The target is an HPt domain-containing protein from Aliiroseovarius.

Target sequence: MTEIANLTYFEDINLDRDQLRALYVRFGPVQADRNLNQSLEDLALWLARLQQAQKSGRHADLHKGVEDLKRIAQRLGMTTLARVARDVAEQCATQDSAALSATLARLSRVGERSLIAVWDLQDMSL

Starting nanobody (VHH), numbered sequentially rather than by an antibody scheme: EVQLLESGGGEVQPGGSLRLSCAASGFTISDYIMSWYRQAPGKQREWVSTIFKNGVTFYAESVKGRFTISRDNAKNTLYLQMSSLRAEDTAVYYCAKRDVDDGGDPGGGFGLYWGQGTLVTVKP

The two are predicted to dock like this:
């Protein structure tokens, strides 16, 4: 039985914490933090654009940026987000608009949760 | 020199509204990622909401649709508009600044600098 107060299903996300730590080892804490924060800003902008596009029903421009989103996700160890972004990129090459719309909705949910998870991790343990 | 001063807390009835303010000095708030956190008695501090430099906002699931983070760059002030308040929203609310580049502002370590907090009490 689903949750009574909130019937929304929430997808689990995975983060490669060792990859995030490796950025700090490689670049030092100051430069790594700058790079991470910039990547989170870029991700936040893409998610905001996706949310607006979903409200208006106009998704055409977002498929162009999905490769950039995938690269951000891969760099930050956001393994679930990277997988979903790859799926969207593949569907942009081959697919009908209904399948793409559903996959973009998943991308939005996973993206938001991944961003918040890394933000929270930055606050507590990196 | 960096200071965050939260205000606007108080007692409110369930379903009521409050607006929290965080007056910032020593830095320009629009140059930083700014957040609200809260800590209920006996619990760990939890994230509530964040506003990014580009203006994009995110919220914890427990407050979505009820809370709105915003900033007034002319007043250098961060806000949290709270509505439909519930007993579980009772907490000390903290304004937080994410240090992006210089290894910590006065009063904080790497990453985050916290204000003193303002108490919100939602009466049963």
């Amino acid at each position: 039985m689903t949750e009574i107060a909130n019937l929304t299903y929430f997808e689990d996300i995975n983060l490669d914490r060792d990859q995030l730590r490796a950025l700090y080892v490689r670049f030092g804490p100051v430069q790594a933090d700058r790079n991470l924060n910039q990547s989170l800003e870029d991700l936040a902008l893409w998610l905001a654009r996706l949310q607006q596009a979903q409200k208006s029903g106009r998704h055409a421009d977002l498929h162009k940026g999905v490769e950039d989103l995938k690269r951000i996700a891969q760099r930050l160890g956001m393994t679930t987000l990277a997988r979903v972004a790859r799926d969207v990129a593949e569907q942009c090459a081959t697919q009908d608009s209904a399948a793409l719309s559903a996959t973009l909705a998943r991308l939005s949910r996973v993206g938001e949760r991944s961003l918040i998870a890394v933000w929270d991790l930055q606050d507590m343990s990196l | 020199e960096v200071q965050l001063l939260e205000s606007g807390g108080g007692e409110v009835q369930p379903g009521g509204s409050l607006r929290l303010s965080c007056a910032a000095s020593g830095f320009t708030i629009s140059d930083y990622i700014m957040s609200w956190y809260r800590q209920a008695p006996g619990k760990q501090r939890e994230w509530v909401s964040t506003i990014f430099k580009n203006g994009v906002t995110f919220y914890a699931e427990s407050v979505k649709g009820r809370f709105t983070i915003s900033r007034d760059n002319a007043k250098n002030t961060l806000y949290l508009q709270m509505s439909s308040l519930r007993a579980e929203d009772t907490a000390v609310y903290y304004c937080a600044k994410r240090d992006v580049d210089d290894g910590g502002d006065p009063g904080g370590g790497f990453g985050l600098y916290w204000g003193q907090g303002t108490l919100v009490t939602v009466k049963p």

All structures and effects described here are model predictions, and none has been tested in the laboratory.

The first step makes the replacement I33E in the binder's CDR1, where Ile33 rests against Glu41 and Trp119 of the target. The variant ranks worse than the starting design, which remains the parent, the best design so far. The model cannot place the variant reliably. Glutamate would bring a negative charge close to Glu41 and take a hydrophobic partner from Trp119, and either could explain the loss.

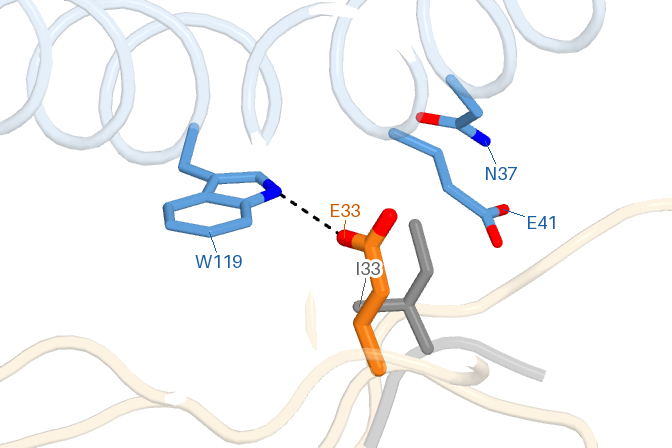
I33E is shown with the old side chain in gray, the new one in orange, and target residues Asn37, Glu41 and Trp119 in blue. Each close-up shows one of several predicted models, with close polar atoms joined by dashes; a bond that most other predictions lack is treated as absent in the text.

In CDR2, V56L lengthens a valine that lies against the target's Ala44 and Ala48. Predicted binding is weaker. No dependable binding geometry emerges, but leucine branches farther from the backbone and may fit poorly against this stretch of helix.

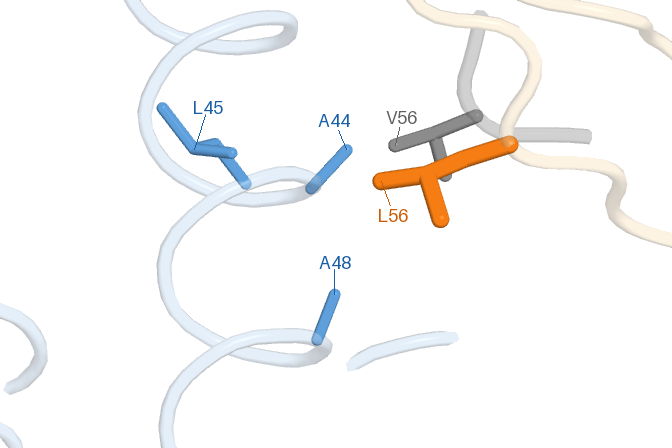
V56L is shown beside target residues Ala44, Leu45 and Ala48.

V56I puts isoleucine over the same two alanines. The predicted effect is neutral, and the parent keeps Val56. Ile56 retains both contacts and reaches the target's Leu45. Elsewhere, binder Arg45 gains a salt bridge to target Asp123, while binder Asn54 loses its hydrogen bond to the target's Glu41 backbone and binder Val100 leaves target Asn37. Isoleucine shares valine's branching near the backbone, which may be why it is tolerated where leucine is not.

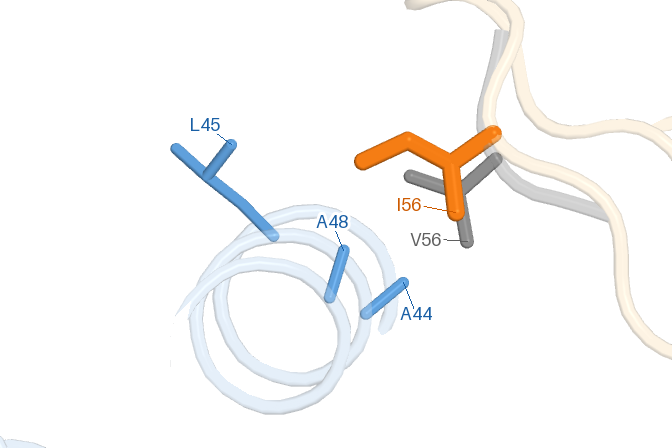
V56I is shown with the target's Ala44, Leu45 and Ala48.

The next step, R98L, changes a CDR3 arginine that contacts the target's Trp119 and Gln122 and forms a salt bridge with its Asp123. This replacement is predicted to be harmful. The modelled complex is uncertain, though leucine plainly cannot supply the charge pairing, a likely cost.

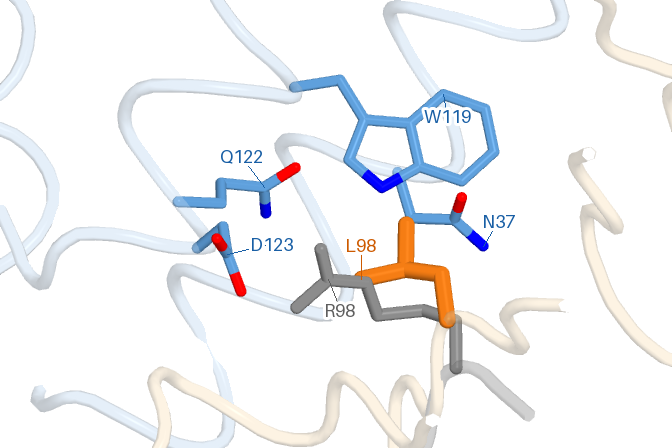
R98L appears among target residues Asn37, Trp119, Gln122 and Asp123.

I33Y substitutes an aromatic ring for the isoleucine beside target Glu41 and Trp119. The design ranks worse, and its placement on the target is unclear. Taken with I33E, this suggests that the position prefers a nonpolar side chain of modest size.

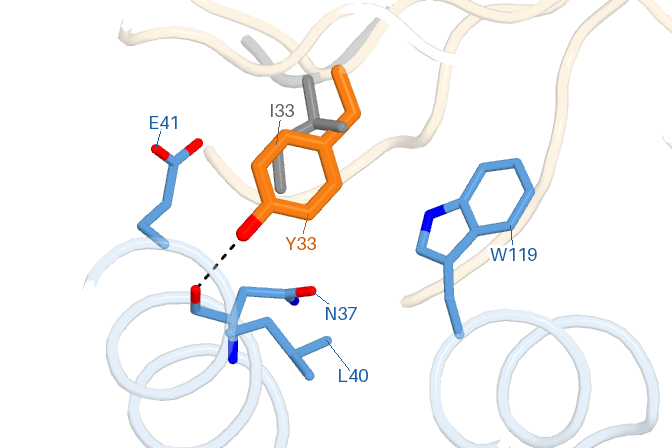
I33Y is drawn with target residues Asn37, Leu40, Glu41 and Trp119.

With Y59P, proline replaces a CDR2 tyrosine that only grazes the target's Ile116. The predicted effect is negative. There is no trustworthy pose, and so marginal a contact explains little. Proline restricts the backbone and lacks an amide hydrogen, so it may distort the strand carrying the binder's neighboring Phe58.

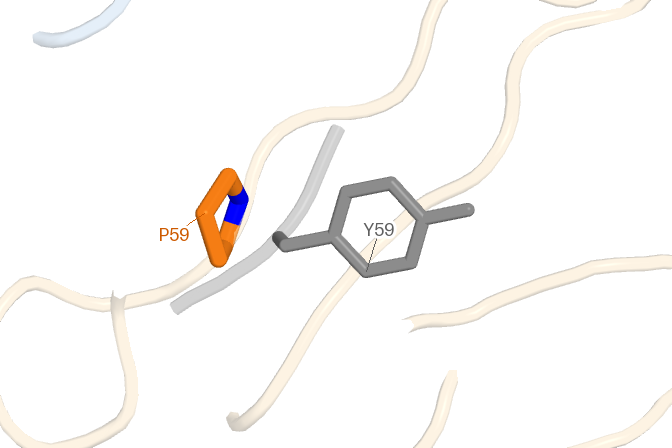
Y59P is shown with no target residue near enough to be drawn.

In CDR3, L112F replaces a leucine that leans on the target's Asp123. Predicted binding is much stronger, and this variant becomes the parent. Phe112 keeps the Asp123 contact and also meets target Trp119. Hydrogen bonds appear elsewhere, from binder Tyr37 to Trp119 and from the backbone of binder Asn54 to target Glu41. The broad phenyl ring probably helps enclose the tryptophan, which leucine did not reach.

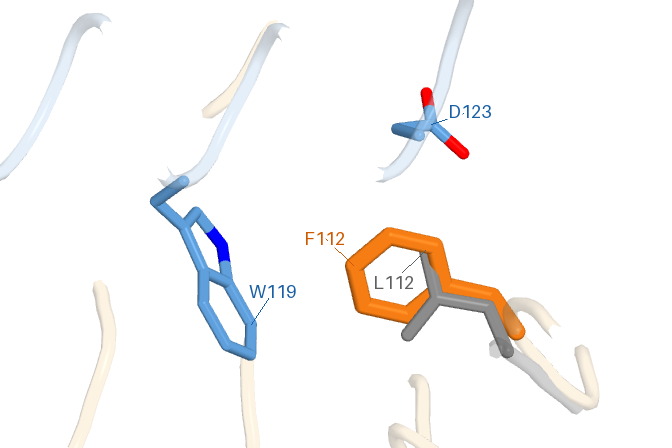
L112F is shown next to target residues Trp119 and Asp123.

F58G removes a CDR2 ring that touches the target's Ala44, Leu47, Glu112 and Leu115. It ranks far worse than the new parent, with no reliable bound arrangement. Phe58 spans two helical segments of the target, so glycine probably leaves a largely hydrophobic patch uncovered while also loosening the backbone.

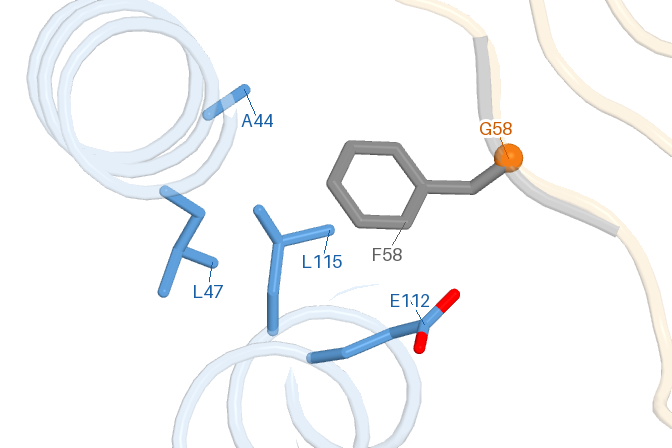
The F58G variant is laid onto the parent's pose, with target residues Ala44, Leu47, Glu112 and Leu115.

S35I enlarges a CDR1 serine that makes only glancing contact with target Trp119. The replacement is predicted to be harmful. Ile35 does press against the tryptophan, but the binder shifts. Its Phe52 gains contact with Trp119, its Tyr37 loses the hydrogen bond to that residue, and its Phe110 moves from the target's Pro29 and Val30 to Tyr24. The added bulk seems to cost more in rearrangement than it returns in local packing.

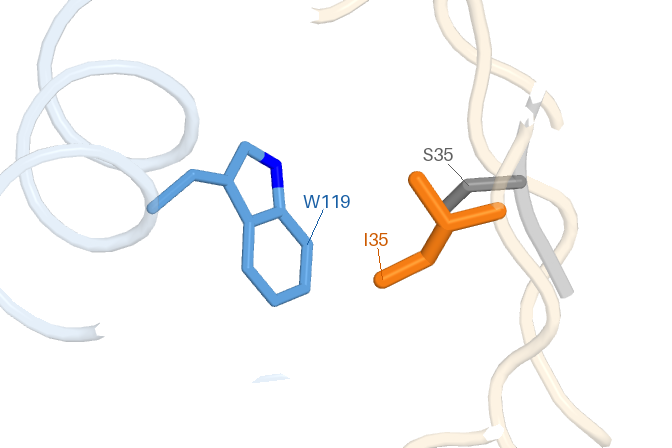
S35I is shown alongside the target's Trp119.

F112Y adds a hydroxyl to the binder ring that sits against target Trp119 and Asp123. Predicted binding is much weaker, and the model settles on no convincing complex. The hydroxyl may have too little room, or may be buried without a hydrogen-bond partner.

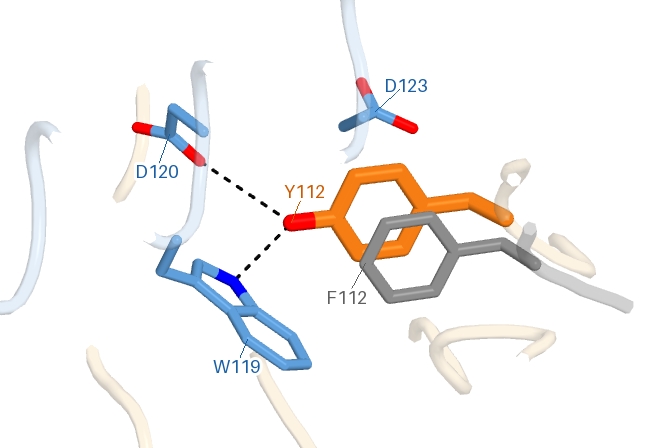
F112Y appears with target residues Trp119, Asp120 and Asp123.

R98G removes the side chain of binder Arg98, which in the current parent forms its salt bridge with target Asp33 while still touching Trp119 and Gln122. The predicted effect is strongly negative. The binding mode is unresolved, but losing both the charge and the packing surface is a plausible cause.

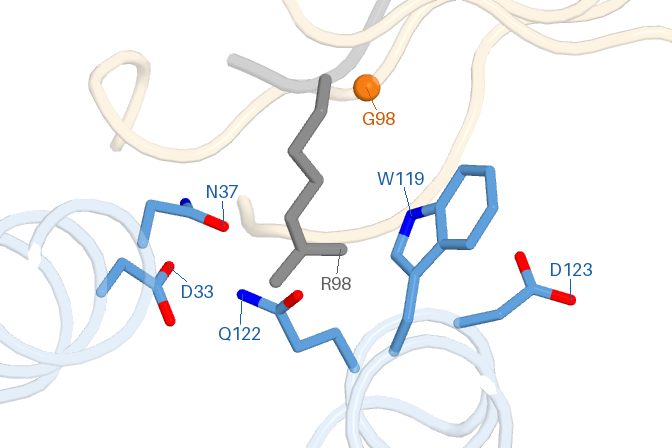
R98G is shown among target residues Asp33, Asn37, Trp119, Gln122 and Asp123.

R98H offers those same target partners a histidine in place of arginine. This variant also ranks far worse and cannot be positioned with confidence. Histidine is shorter and mostly uncharged at neutral pH, so it is unlikely to maintain the salt bridge.

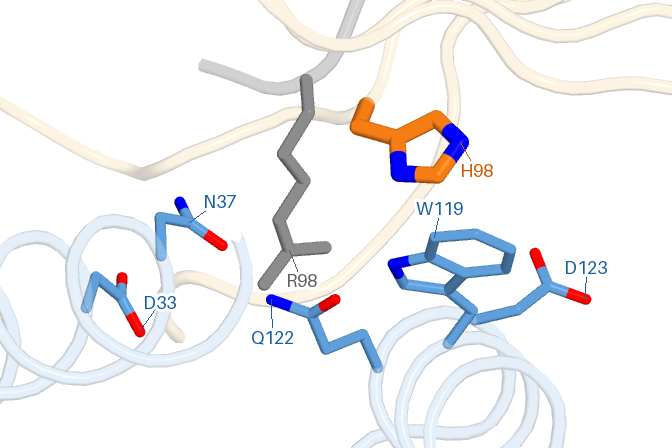
R98H is drawn with the target's Asp33, Asn37, Trp119, Gln122 and Asp123.

In CDR2, F52M replaces a ring nestled among the target's Leu40, Glu41, Ala44 and Leu115. The change is predicted to be very harmful, and the new contacts cannot be read reliably. Methionine is hydrophobic too, which suggests that this site also depends on the flat, rigid shape of phenylalanine.

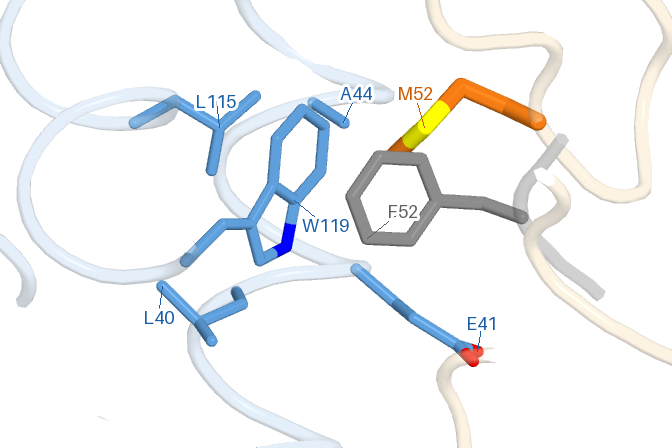
F52M is shown with target residues Leu40, Glu41, Ala44, Leu115 and Trp119.

N54S shortens a CDR2 asparagine that hydrogen-bonds to both the side chain and the backbone of target Glu41. The design ranks better and becomes the parent, now carrying L112F and N54S. Ser54 still bonds to Glu41 through its own backbone and side chain, although the bond to the target's backbone is gone. The contacts alone do not explain the gain; perhaps the compact hydroxyl meets the carboxylate with less strain.

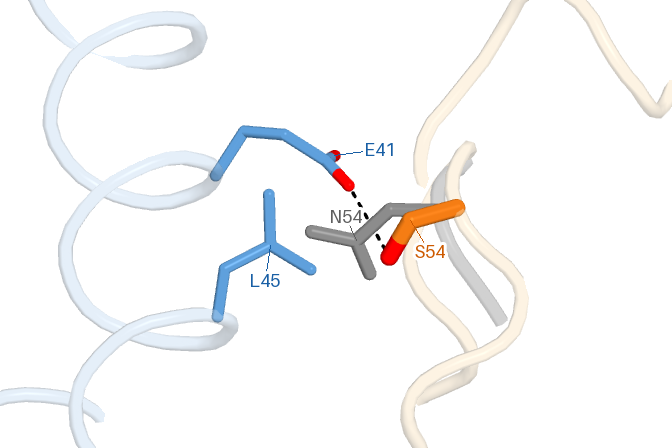
N54S appears beside target residues Glu41 and Leu45.

R98W puts a large aromatic group in place of the arginine that pairs with target Asp33 and lies along Trp119 and Gln122. Predicted binding is far weaker, with no well-defined pose. Leucine, glycine, histidine and tryptophan all fall short here despite their different sizes, pointing to a need for arginine's combination of reach and positive charge.

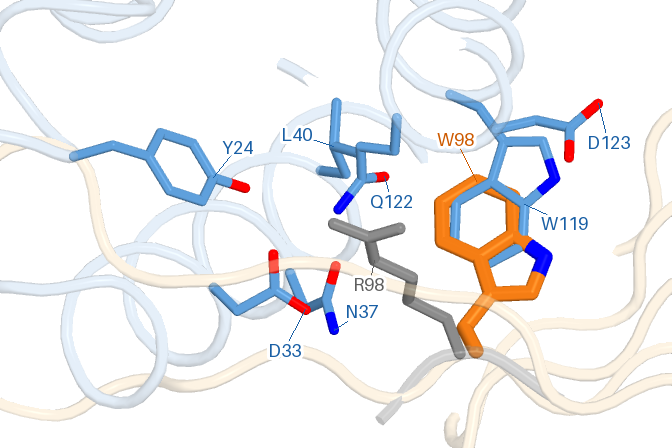
The R98W variant is overlaid on the parent's pose, with target residues including Asp33, Trp119, Gln122 and Asp123.

T50N alters a CDR2 threonine that hydrogen-bonds to target Trp119 in the starting design but scarcely reaches it in the current parent. The predicted effect is positive, and the replacement is carried forward. Asn50 both hydrogen-bonds to Trp119 and packs against it. Its amide extends farther than threonine's hydroxyl, which probably lets it close the gap.

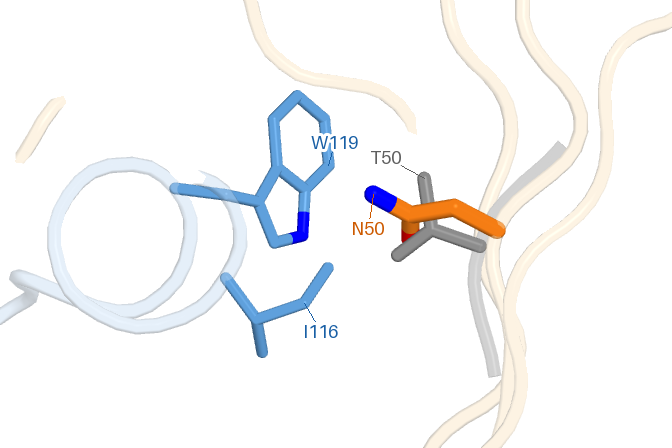
T50N is shown near target residues Ile116 and Trp119.

S35E introduces a carboxylate at the binder serine on the fringe of target Trp119. The variant ranks far worse and yields no credible complex. Burying a charge beside the tryptophan would be costly, and since isoleucine also ranks worse here, limited space is a likely shared cause.

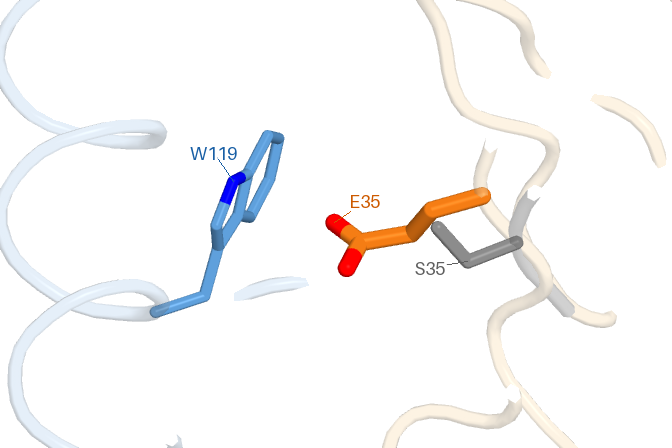
S35E is drawn next to the target's Trp119.

The best design overall combines T50N, N54S and L112F. It ranks far better than the start, and its interface is predicted with confidence.

Final sequence: EVQLLESGGGEVQPGGSLRLSCAASGFTISDYIMSWYRQAPGKQREWVSNIFKSGVTFYAESVKGRFTISRDNAKNTLYLQMSSLRAEDTAVYYCAKRDVDDGGDPGGGFGFYWGQGTLVTVKP

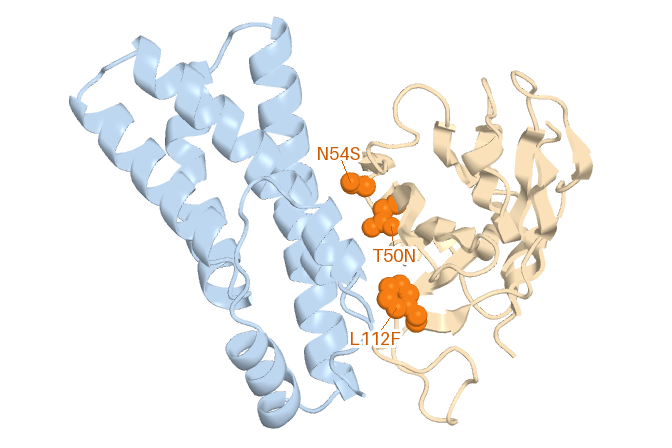
The whole final complex is shown with the target in pale blue, the binder in pale orange, and the side chains changed by T50N, N54S and L112F as orange spheres.

Against this target, the predictions favor a binder that surrounds Trp119 without crowding it. Binder Ile33 and Phe112 provide nonpolar packing around that ring, Tyr37 and Asn50 provide hydrogen bonds, and position 35 stays small. On the target's helical surface formed by Leu40, Ala44, Leu47, Ala48 and Leu115, they favor phenylalanines at binder positions 52 and 58, with valine or isoleucine at 56. The target's acidic residues call for polar partners: Glu41 takes hydrogen bonds from the binder's Lys53 backbone and Ser54, Asp33 pairs with binder Arg98, and Glu112 with binder Lys64.

In the binder, the predictions argue against acidic side chains at 33 and 35, extra bulk at either position, leucine at 56, proline at 59 and a hydroxyl on the ring at 112. They also disfavor giving up the aromatic rings at 52 and 58 or the long, positively charged side chain at 98.